Target, a nucleotidyltransferase family protein from unclassified Elusimicrobiota: MTAANPYLALIRELRRKRVRFLLVGVFGINHYAPGPAFAFSTLDCDILVEPDLKNLFSALRILAAAGYSLETNGEPLGKPDLWLAERIIRNKASVGAIKDKAAQVDILTRVAGYSFAKLYAGRRLFRAAGMSVPVASLAQLLESKRICGRKKDLEFLRIYKARLGNVK

Starting binder: SREEAERIVQEYIRRAEASKNFAEFERVQSEFWEEVARNPGITLELQGEFYKAFILIFFEKFF

The predicted pose of the binder on its target:
């Protein structure tokens, strides 16, 4: 996880603009890894944003200004506006963001089993490139995948458990 | 000392094993990371011991 983080510029801008967010998913879990042998390869950056209208709108504008193409449910989004942000919150939707080559970000408004406030209270700050990077609690990230129970979440948990059994 | 750091890590593992619910379990790891931040004797190797044990306990207790 330490060699390169292609999302540092995005994370810095989110912090600079005071967006309330947390890194979640596999990208979040990897921050807790005590060495490369414990980390998973992932191209995805999952970001949970507080589902507040101004906060989400700010996050979407930052992504667009950084050159990400936004989409939801496989449908391209245009330039973000407040009506779009409000609809995303109302529908509890996520927004995919893709930049040219391999940068892939998912903006989430919810995580199974936890409110943003609960996850934010339990967050851990990791130092990277001179800034504090907020990541949801490891235990809560794992529990959320168990609660969600989708095939891919359970598959991740199974692989994760097996991976740990093979690391010395 | 190395022995003291090992003892500390084993105590956090024991607390995780003894937790009675998820809230207690989660609190153990939160306190562990705070200990790591203030105790340079807890090396990456020892963090790995906690990390592996904690996650395997999660699967045993909650999955």
């Amino acid at each position: 996880m330490t060699a390169a983080n292609p999302y540092l510029a995005l994370i810095r801008e989110l912090r600079r603009k005071r967006v309330r967010f947390l890194l979640v998913g596999v990208f979040g879990i990897n921050h807790y890894a005590p060495g490369p042998a414990f980390a998973f390869s992932t191209l995805d950056c999952d970001i949970l944003v507080e589902p507040d209208l101004k906060n989400l709108f700010s996050a979407l504008r930052i992504l667009a200004a950084a050159g990400y193409s936004l989409e939801t449910n496989g449908e391209p989004l245009g330039k973000p506006d407040l009506w779009l942000a409000e609809r995303i919150i109302r529908n509890k939707a996520s927004v995919g963001a893709i930049k040219d080559k391999a940068a892939q970000v998912d903006i989430l408004t919810r995580v199974a089993g936890y409110s943003f406030a609960k996850l934010y209270a339990g967050r851990r700050l990791f130092r990277a490139a001179g800034m504090s990077v907020p990541v949801a609690s490891l235990a809560q990230l794992l529990e959320s995948k168990r609660i969600c129970g989708r095939k891919k979440d359970l598959e991740f948990l199974r692989i994760y458990k097996a991976r740990l059994g093979n690391v010395k | 000392s190395r022995e003291e750091a090992e003892r500390i890590v084993q105590e956090y593992i024991r607390r995780a094993e003894a937790s009675k619910n998820f809230a207690e379990f989660e609190r153990v790891q939160s306190e562990f990371w705070e200990e790591v931040a203030r105790n340079p004797g807890i090396t990456l190797e020892l963090q790995g011991e906690f990390y592996k044990a904690f996650i395997l306990i999660f699967f045993e207790k909650f999955f």

All structures and effects on binding here are computational predictions, not measurements.

## Design 1

Problem: Say what p.Glu26Gln, in the binder's second helix, does to predicted affinity.

Solution: It lowers it. Gln26 still touches the target's Ala139 and Gln140, but binder residues 26 and 29 both lose their hydrogen bonds to target Ser137, probably weakening the hold there. The starting binder remains the working design.

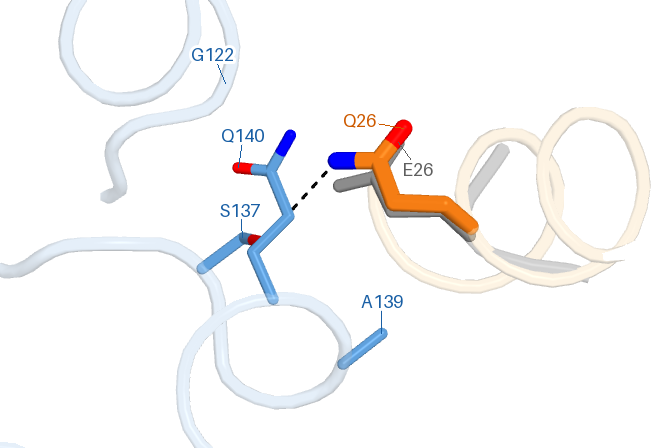
Change p.Glu26Gln near target Ser137, Ala139 and Gln140, with the old side chain gray, the new orange and target residues blue. The close-ups each come from a single predicted structure, whose polar contacts are dashed; the text counts only contacts that most of the models share.

## Design 2

Problem: Would you estimate that p.Gln29Phe, one turn along, strengthens, weakens or preserves binding?

Solution: It weakens it greatly, by this estimate. Phe29 reaches the target's Tyr32 and Leu138, but cannot keep glutamine's hydrogen bond to target Ser137. This spot seems to need a polar partner.

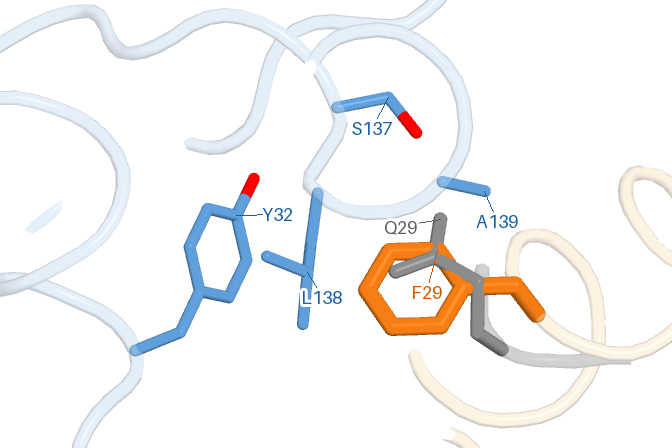
Change p.Gln29Phe beside target Tyr32, Ser137, Leu138 and Ala139.

## Design 3

Problem: Determine whether p.Gly48Leu, in the third helix, retains, exceeds or falls short of the working design's predicted binding.

Solution: It falls far short. Gly48 only grazes the target's Pro34 and Phe38, and with leucine the complex cannot be modelled reliably. Crowding is plausible, but there are no dependable contacts to confirm it.

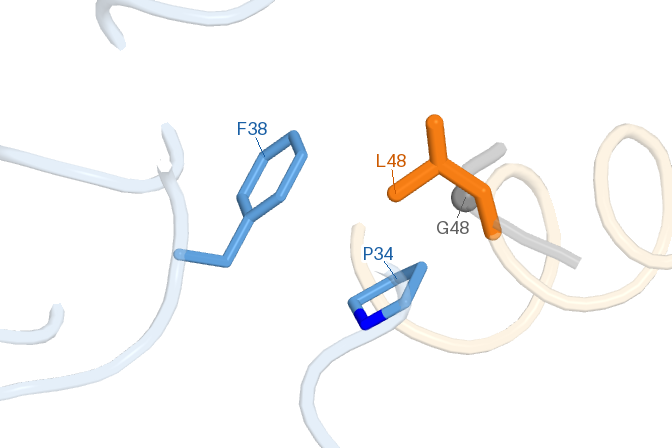
Change p.Gly48Leu near target Pro34 and Phe38.

## Design 4

Problem: What does p.Gln29Glu do to binding?

Solution: It is predicted to strengthen it. Glu29 trades glutamine's hydrogen bond to target Ser137 for bonds to the backbone of target Leu138 and Ala139. These residues begin a helix, where free backbone NH groups likely welcome a carboxylate. The binder's Glu26 meanwhile switches its hydrogen bond from target Ser137 to Gln140. This becomes the working design.

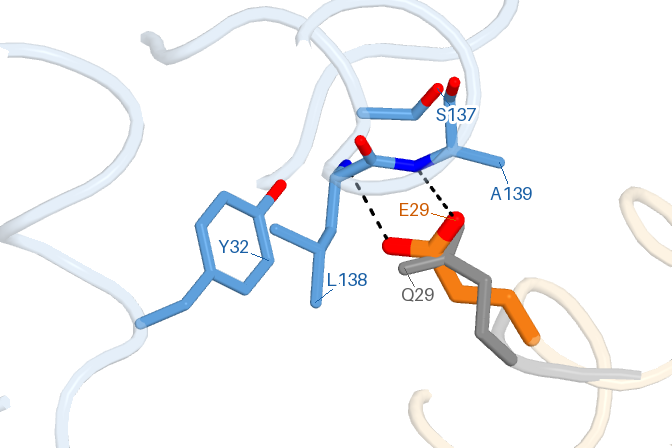
Change p.Gln29Glu beside target Ser137, Leu138 and Ala139.

## Design 5

Problem: Say what p.Trp33Glu, in the second helix, does to predicted affinity.

Solution: It leaves it essentially unchanged. Trp33 rests against the target's Tyr32 and Arg124, whereas Glu33 leaves Tyr32 and forms a salt bridge with Arg124. The binder's Tyr51 also loses some contacts, so polar gains may offset lost packing. Trp33 stays.

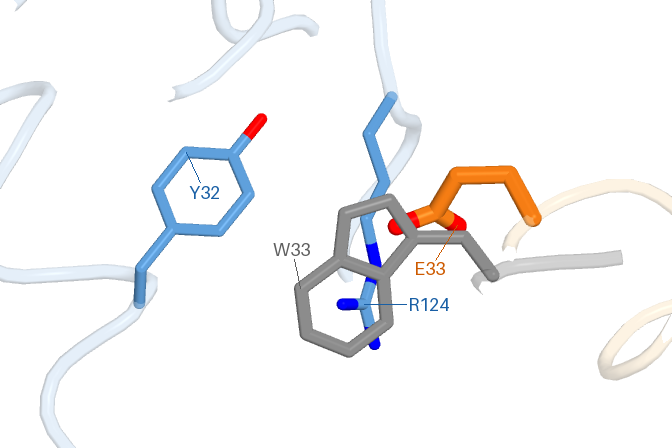
Change p.Trp33Glu beside target Tyr32 and Arg124.

## Design 6

Problem: Estimate how p.Ala37Asp in the second helix and p.Lys52Ile in the third together affect binding.

Solution: They strengthen it, by this estimate. Ala37 has no consistent partner, while Asp37 forms a salt bridge with target Arg124. Ile52 gives up lysine's hydrogen bond to the target's Val167 backbone, but keeps target Phe38 and adds Leu164, both suited to a hydrophobic side chain. Either change could be responsible, and both enter the working design.

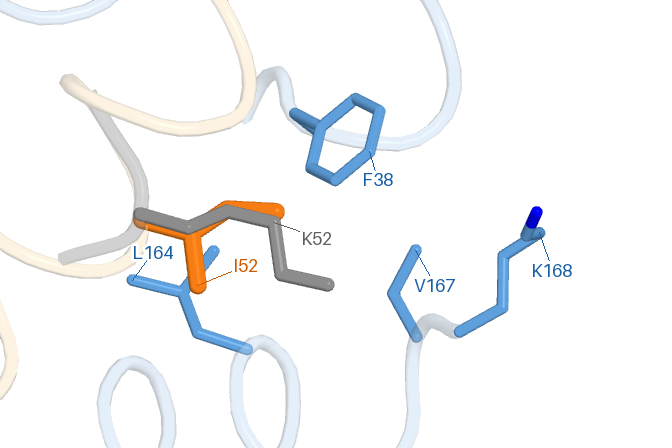
Change p.Lys52Ile near target Phe38, Leu164 and Val167.

## Design 7

Problem: Determine how p.Val36Tyr, in the second helix, compares with the working design in predicted binding.

Solution: It retains about the same binding. Valine and tyrosine alike only brush target Arg124, so the larger ring appears to find nothing useful. Val36 stays.

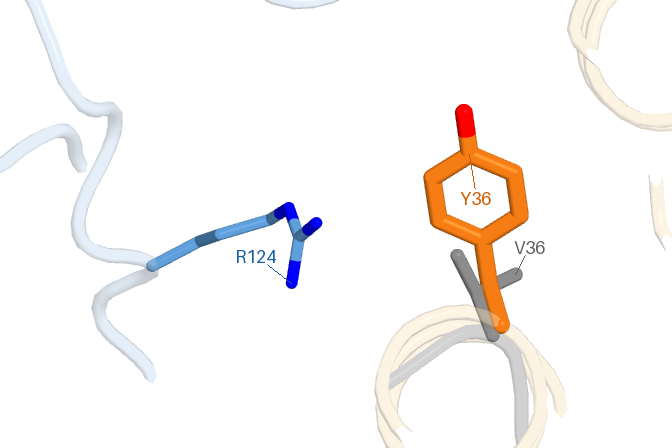
Change p.Val36Tyr near target Arg124.

## Design 8

Problem: What do p.Trp33Glu and the third-helix change p.Phe59Ser together do to binding?

Solution: They are predicted to weaken it. Glu33 again loses target Tyr32, this time without a salt bridge to target Arg124. Ser59 abandons phenylalanine's contact with target Leu157 and scarcely reaches Lys161. Design 5 casts suspicion on the serine, but Asp37 has since arrived and may compete with Glu33 for the arginine, so the cause is uncertain. Neither change is kept.

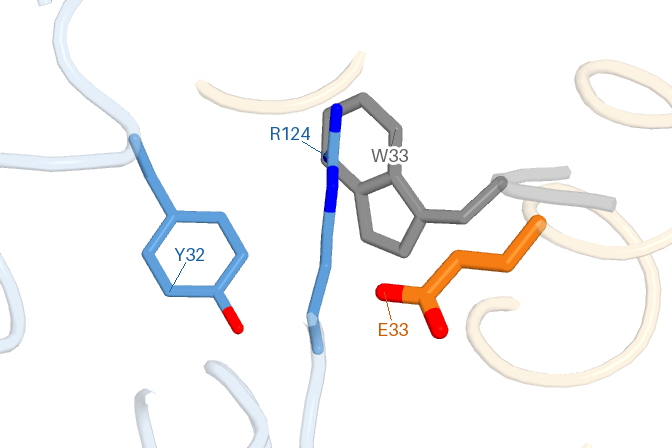
Change p.Trp33Glu near target Tyr32 and Arg124.

## Design 9

Problem: Say what p.Ile55Val, in the third helix, does to predicted affinity.

Solution: It raises it. Like isoleucine, Val55 touches the target's Leu138 and Leu164, but here it exchanges target Tyr160 for Leu142. The binder's Tyr51 gains target Leu164, and its Leu56 gains target Gly165. One less carbon may let the helix settle closer. Val55 joins the working design.

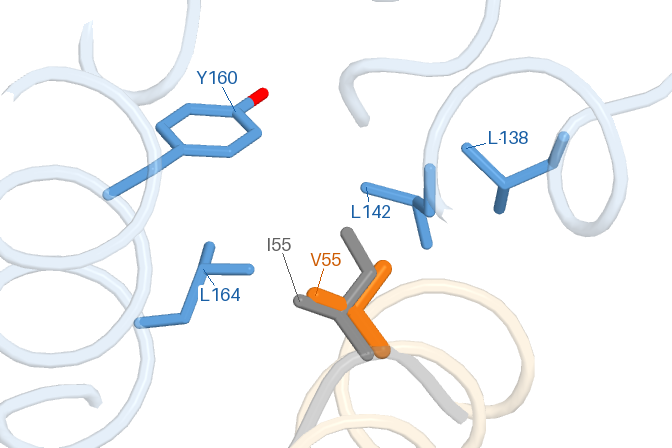
Change p.Ile55Val among target Leu138, Leu142, Tyr160 and Leu164.

## Design 10

Problem: What is your best estimate of how p.Phe59Tyr affects binding?

Solution: It weakens it, by this estimate. Tyr59 keeps phenylalanine's contacts with target Leu157 and Lys161, adds Tyr160 and hydrogen-bonds to the Leu157 backbone. The binder's Leu56 loses target Gly165, but the contacts do not clearly explain the decline. Phe59 stays.

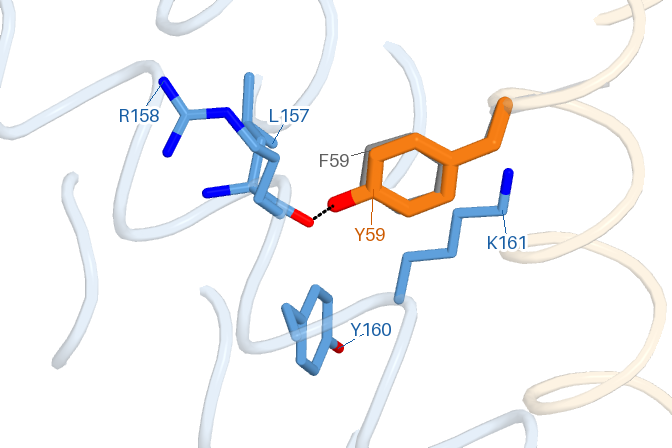
Change p.Phe59Tyr beside target Leu157, Tyr160 and Lys161.

## Design 11

Problem: Determine whether p.Phe58Trp, in the third helix, retains, exceeds or falls short of the working design's predicted binding.

Solution: It exceeds it. Trp58 preserves phenylalanine's contacts with target Leu142, Glu143 and Arg146, extends to Leu157 and hydrogen-bonds to Glu143. The indole probably suits this partly polar site by offering both a broader surface and an NH donor. Trp58 is carried forward.

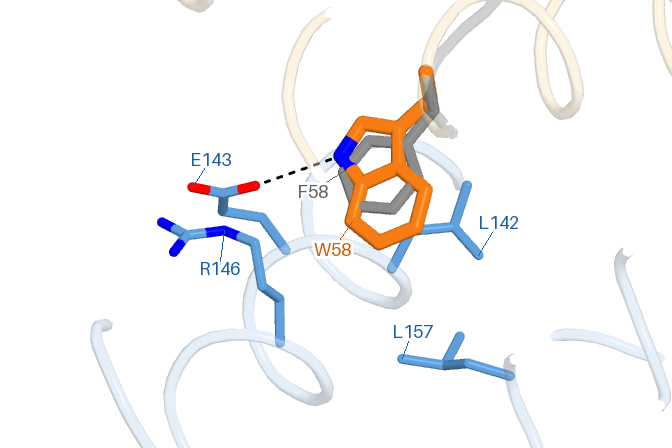
Change p.Phe58Trp among target Leu142, Glu143, Arg146 and Leu157.

## Design 12

Problem: What does p.Phe22Ile, in the second helix, do to binding?

Solution: Nothing notable; predicted binding holds steady. Ile22 keeps target Glu143 but loses Ala139, while the binder's Glu26 gains a hydrogen bond to target Tyr114. The ring seems dispensable, though the working design keeps it.

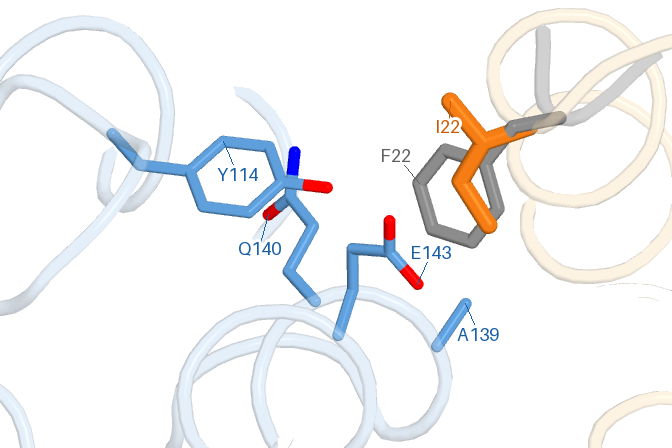
Change p.Phe22Ile near target Tyr114, Ala139 and Glu143.

## Design 13

Problem: Say what p.Glu29Leu combined with p.Gly48Leu does to predicted affinity.

Solution: The pair lowers it sharply. Leu29 touches target Leu138 and Ala139 but cannot hydrogen-bond to their backbone as glutamate does. Leu48 presses against target Pro34 and Phe38, where glycine makes little contact, and the binder's Tyr51 loses target Phe38 and Leu164. Since p.Gly48Leu alone fares badly in design 3, the cost of Leu29 itself is unclear. Both are dropped.

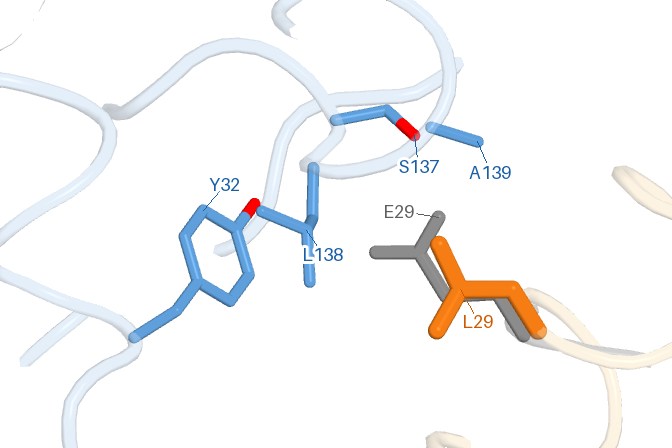
Change p.Glu29Leu beside target Ser137, Leu138 and Ala139.

## Design 14

Problem: With Trp58 now next door, would you estimate that p.Phe59Tyr strengthens, weakens or preserves binding?

Solution: It preserves it, by this estimate. Both rings touch target Leu157, Tyr160 and Lys161. Tyrosine adds hydrogen bonds to the Leu157 and Lys161 backbone, while the binder's Leu56 loses target Leu164 and Gly165. In both backgrounds, the hydroxyl's gains seem to come at the expense of neighboring packing. Phe59 stays.

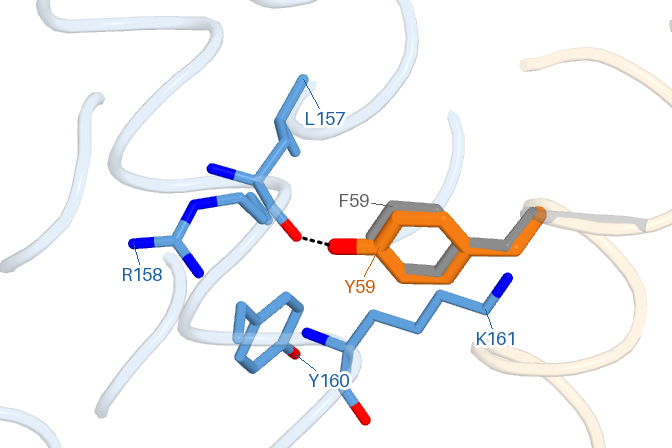
Change p.Phe59Tyr beside target Leu157, Tyr160 and Lys161.

## Design 15

Problem: Determine how p.Glu26Tyr compares with the working design in predicted binding.

Solution: It retains roughly the same binding. Tyr26 replaces a hydrogen bond to target Gln140 with packing against target Ser137, Ala139 and Gln140. That added surface, or the anchor now supplied by Glu29, may explain why losing this acid is tolerated here but not in design 1. Glu26 stays.

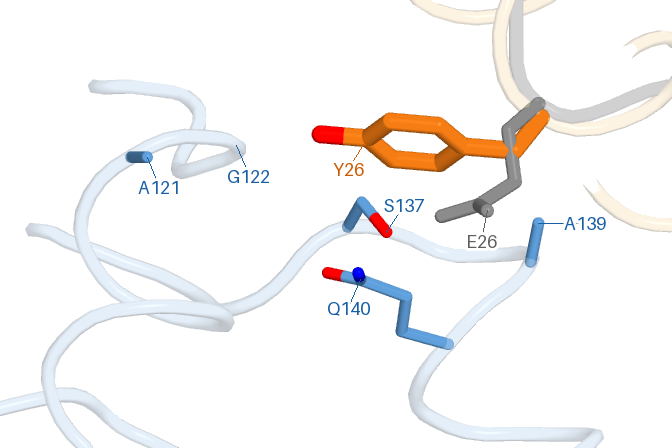
Change p.Glu26Tyr beside target Ser137, Ala139 and Gln140.

## Design 16

Problem: What does p.Glu29Tyr do to binding?

Solution: It is predicted to weaken it greatly. Tyr29 touches the target's Tyr32 and Leu138 but forfeits glutamate's backbone hydrogen bonds. The binder's Trp33 also loses target Tyr32, and its Val55 loses target Leu138. As with phenylalanine, a ring apparently cannot replace the polar anchor. Glu29 stays.

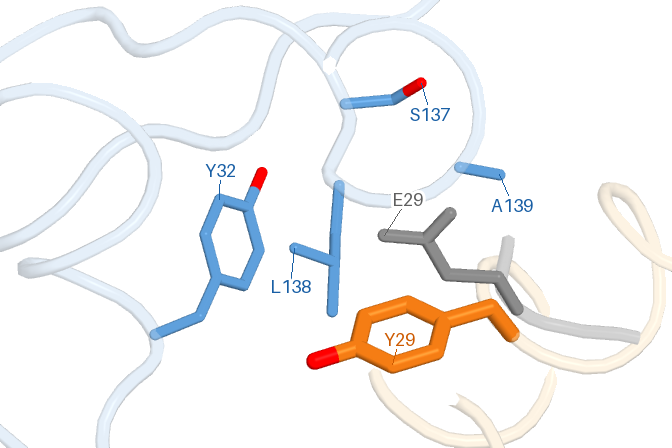
Change p.Glu29Tyr beside target Tyr32, Ser137, Leu138 and Ala139.

## What this target wants

The best overall is design 11, carrying p.Gln29Glu, p.Ala37Asp, p.Lys52Ile, p.Ile55Val and p.Phe58Trp. Its interface is confidently modelled, and its predicted binding is far better than the starting binder's.

Final binder: SREEAERIVQEYIRRAEASKNFAEFERVESEFWEEVDRNPGITLELQGEFYIAFVLIWFEKFF

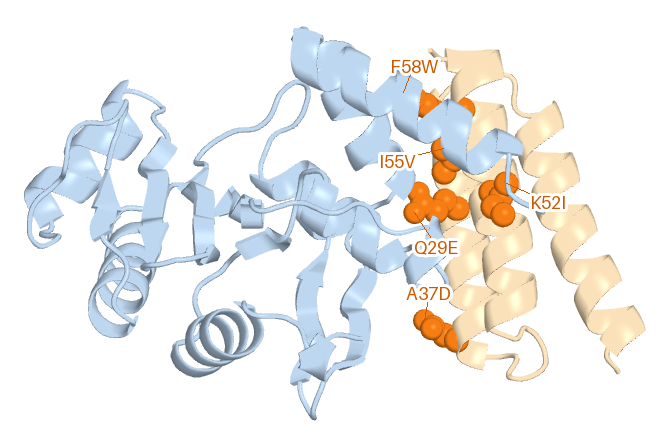
The final complex, with the target pale blue, the binder pale orange and side chains that differ from the start as orange spheres.

On the binder's second helix, the predictions favor glutamate at 29, facing the backbone of target Leu138 and Ala139. They also favor aspartate at 37, opposite target Arg124, together with isoleucine at 52, against target Phe38, though these two are only tested as a pair.

The third helix supplies most of the hydrophobic contact. The predictions favor compact valine at 55 among the target's leucines, tryptophan at 58 bonding to target Glu143, and phenylalanine at 59 against target Leu157, Tyr160 and Lys161. The binder's Tyr51 spans the target's Tyr32, Phe38 and Tyr160, and its Phe62 and Phe63 meet target Arg146, but these three binder positions are never varied.

Binder positions 22, 26, 33 and 36 each tolerate a replacement without predicted gain. The predictions argue against aromatic rings at 29, leucine in place of Gly48, glutamine at 26 in the starting background, and Glu33 combined with Ser59. Extra hydrogen bonds are not enough by themselves, as Tyr59 shows; they seem to help most when the surrounding packing survives.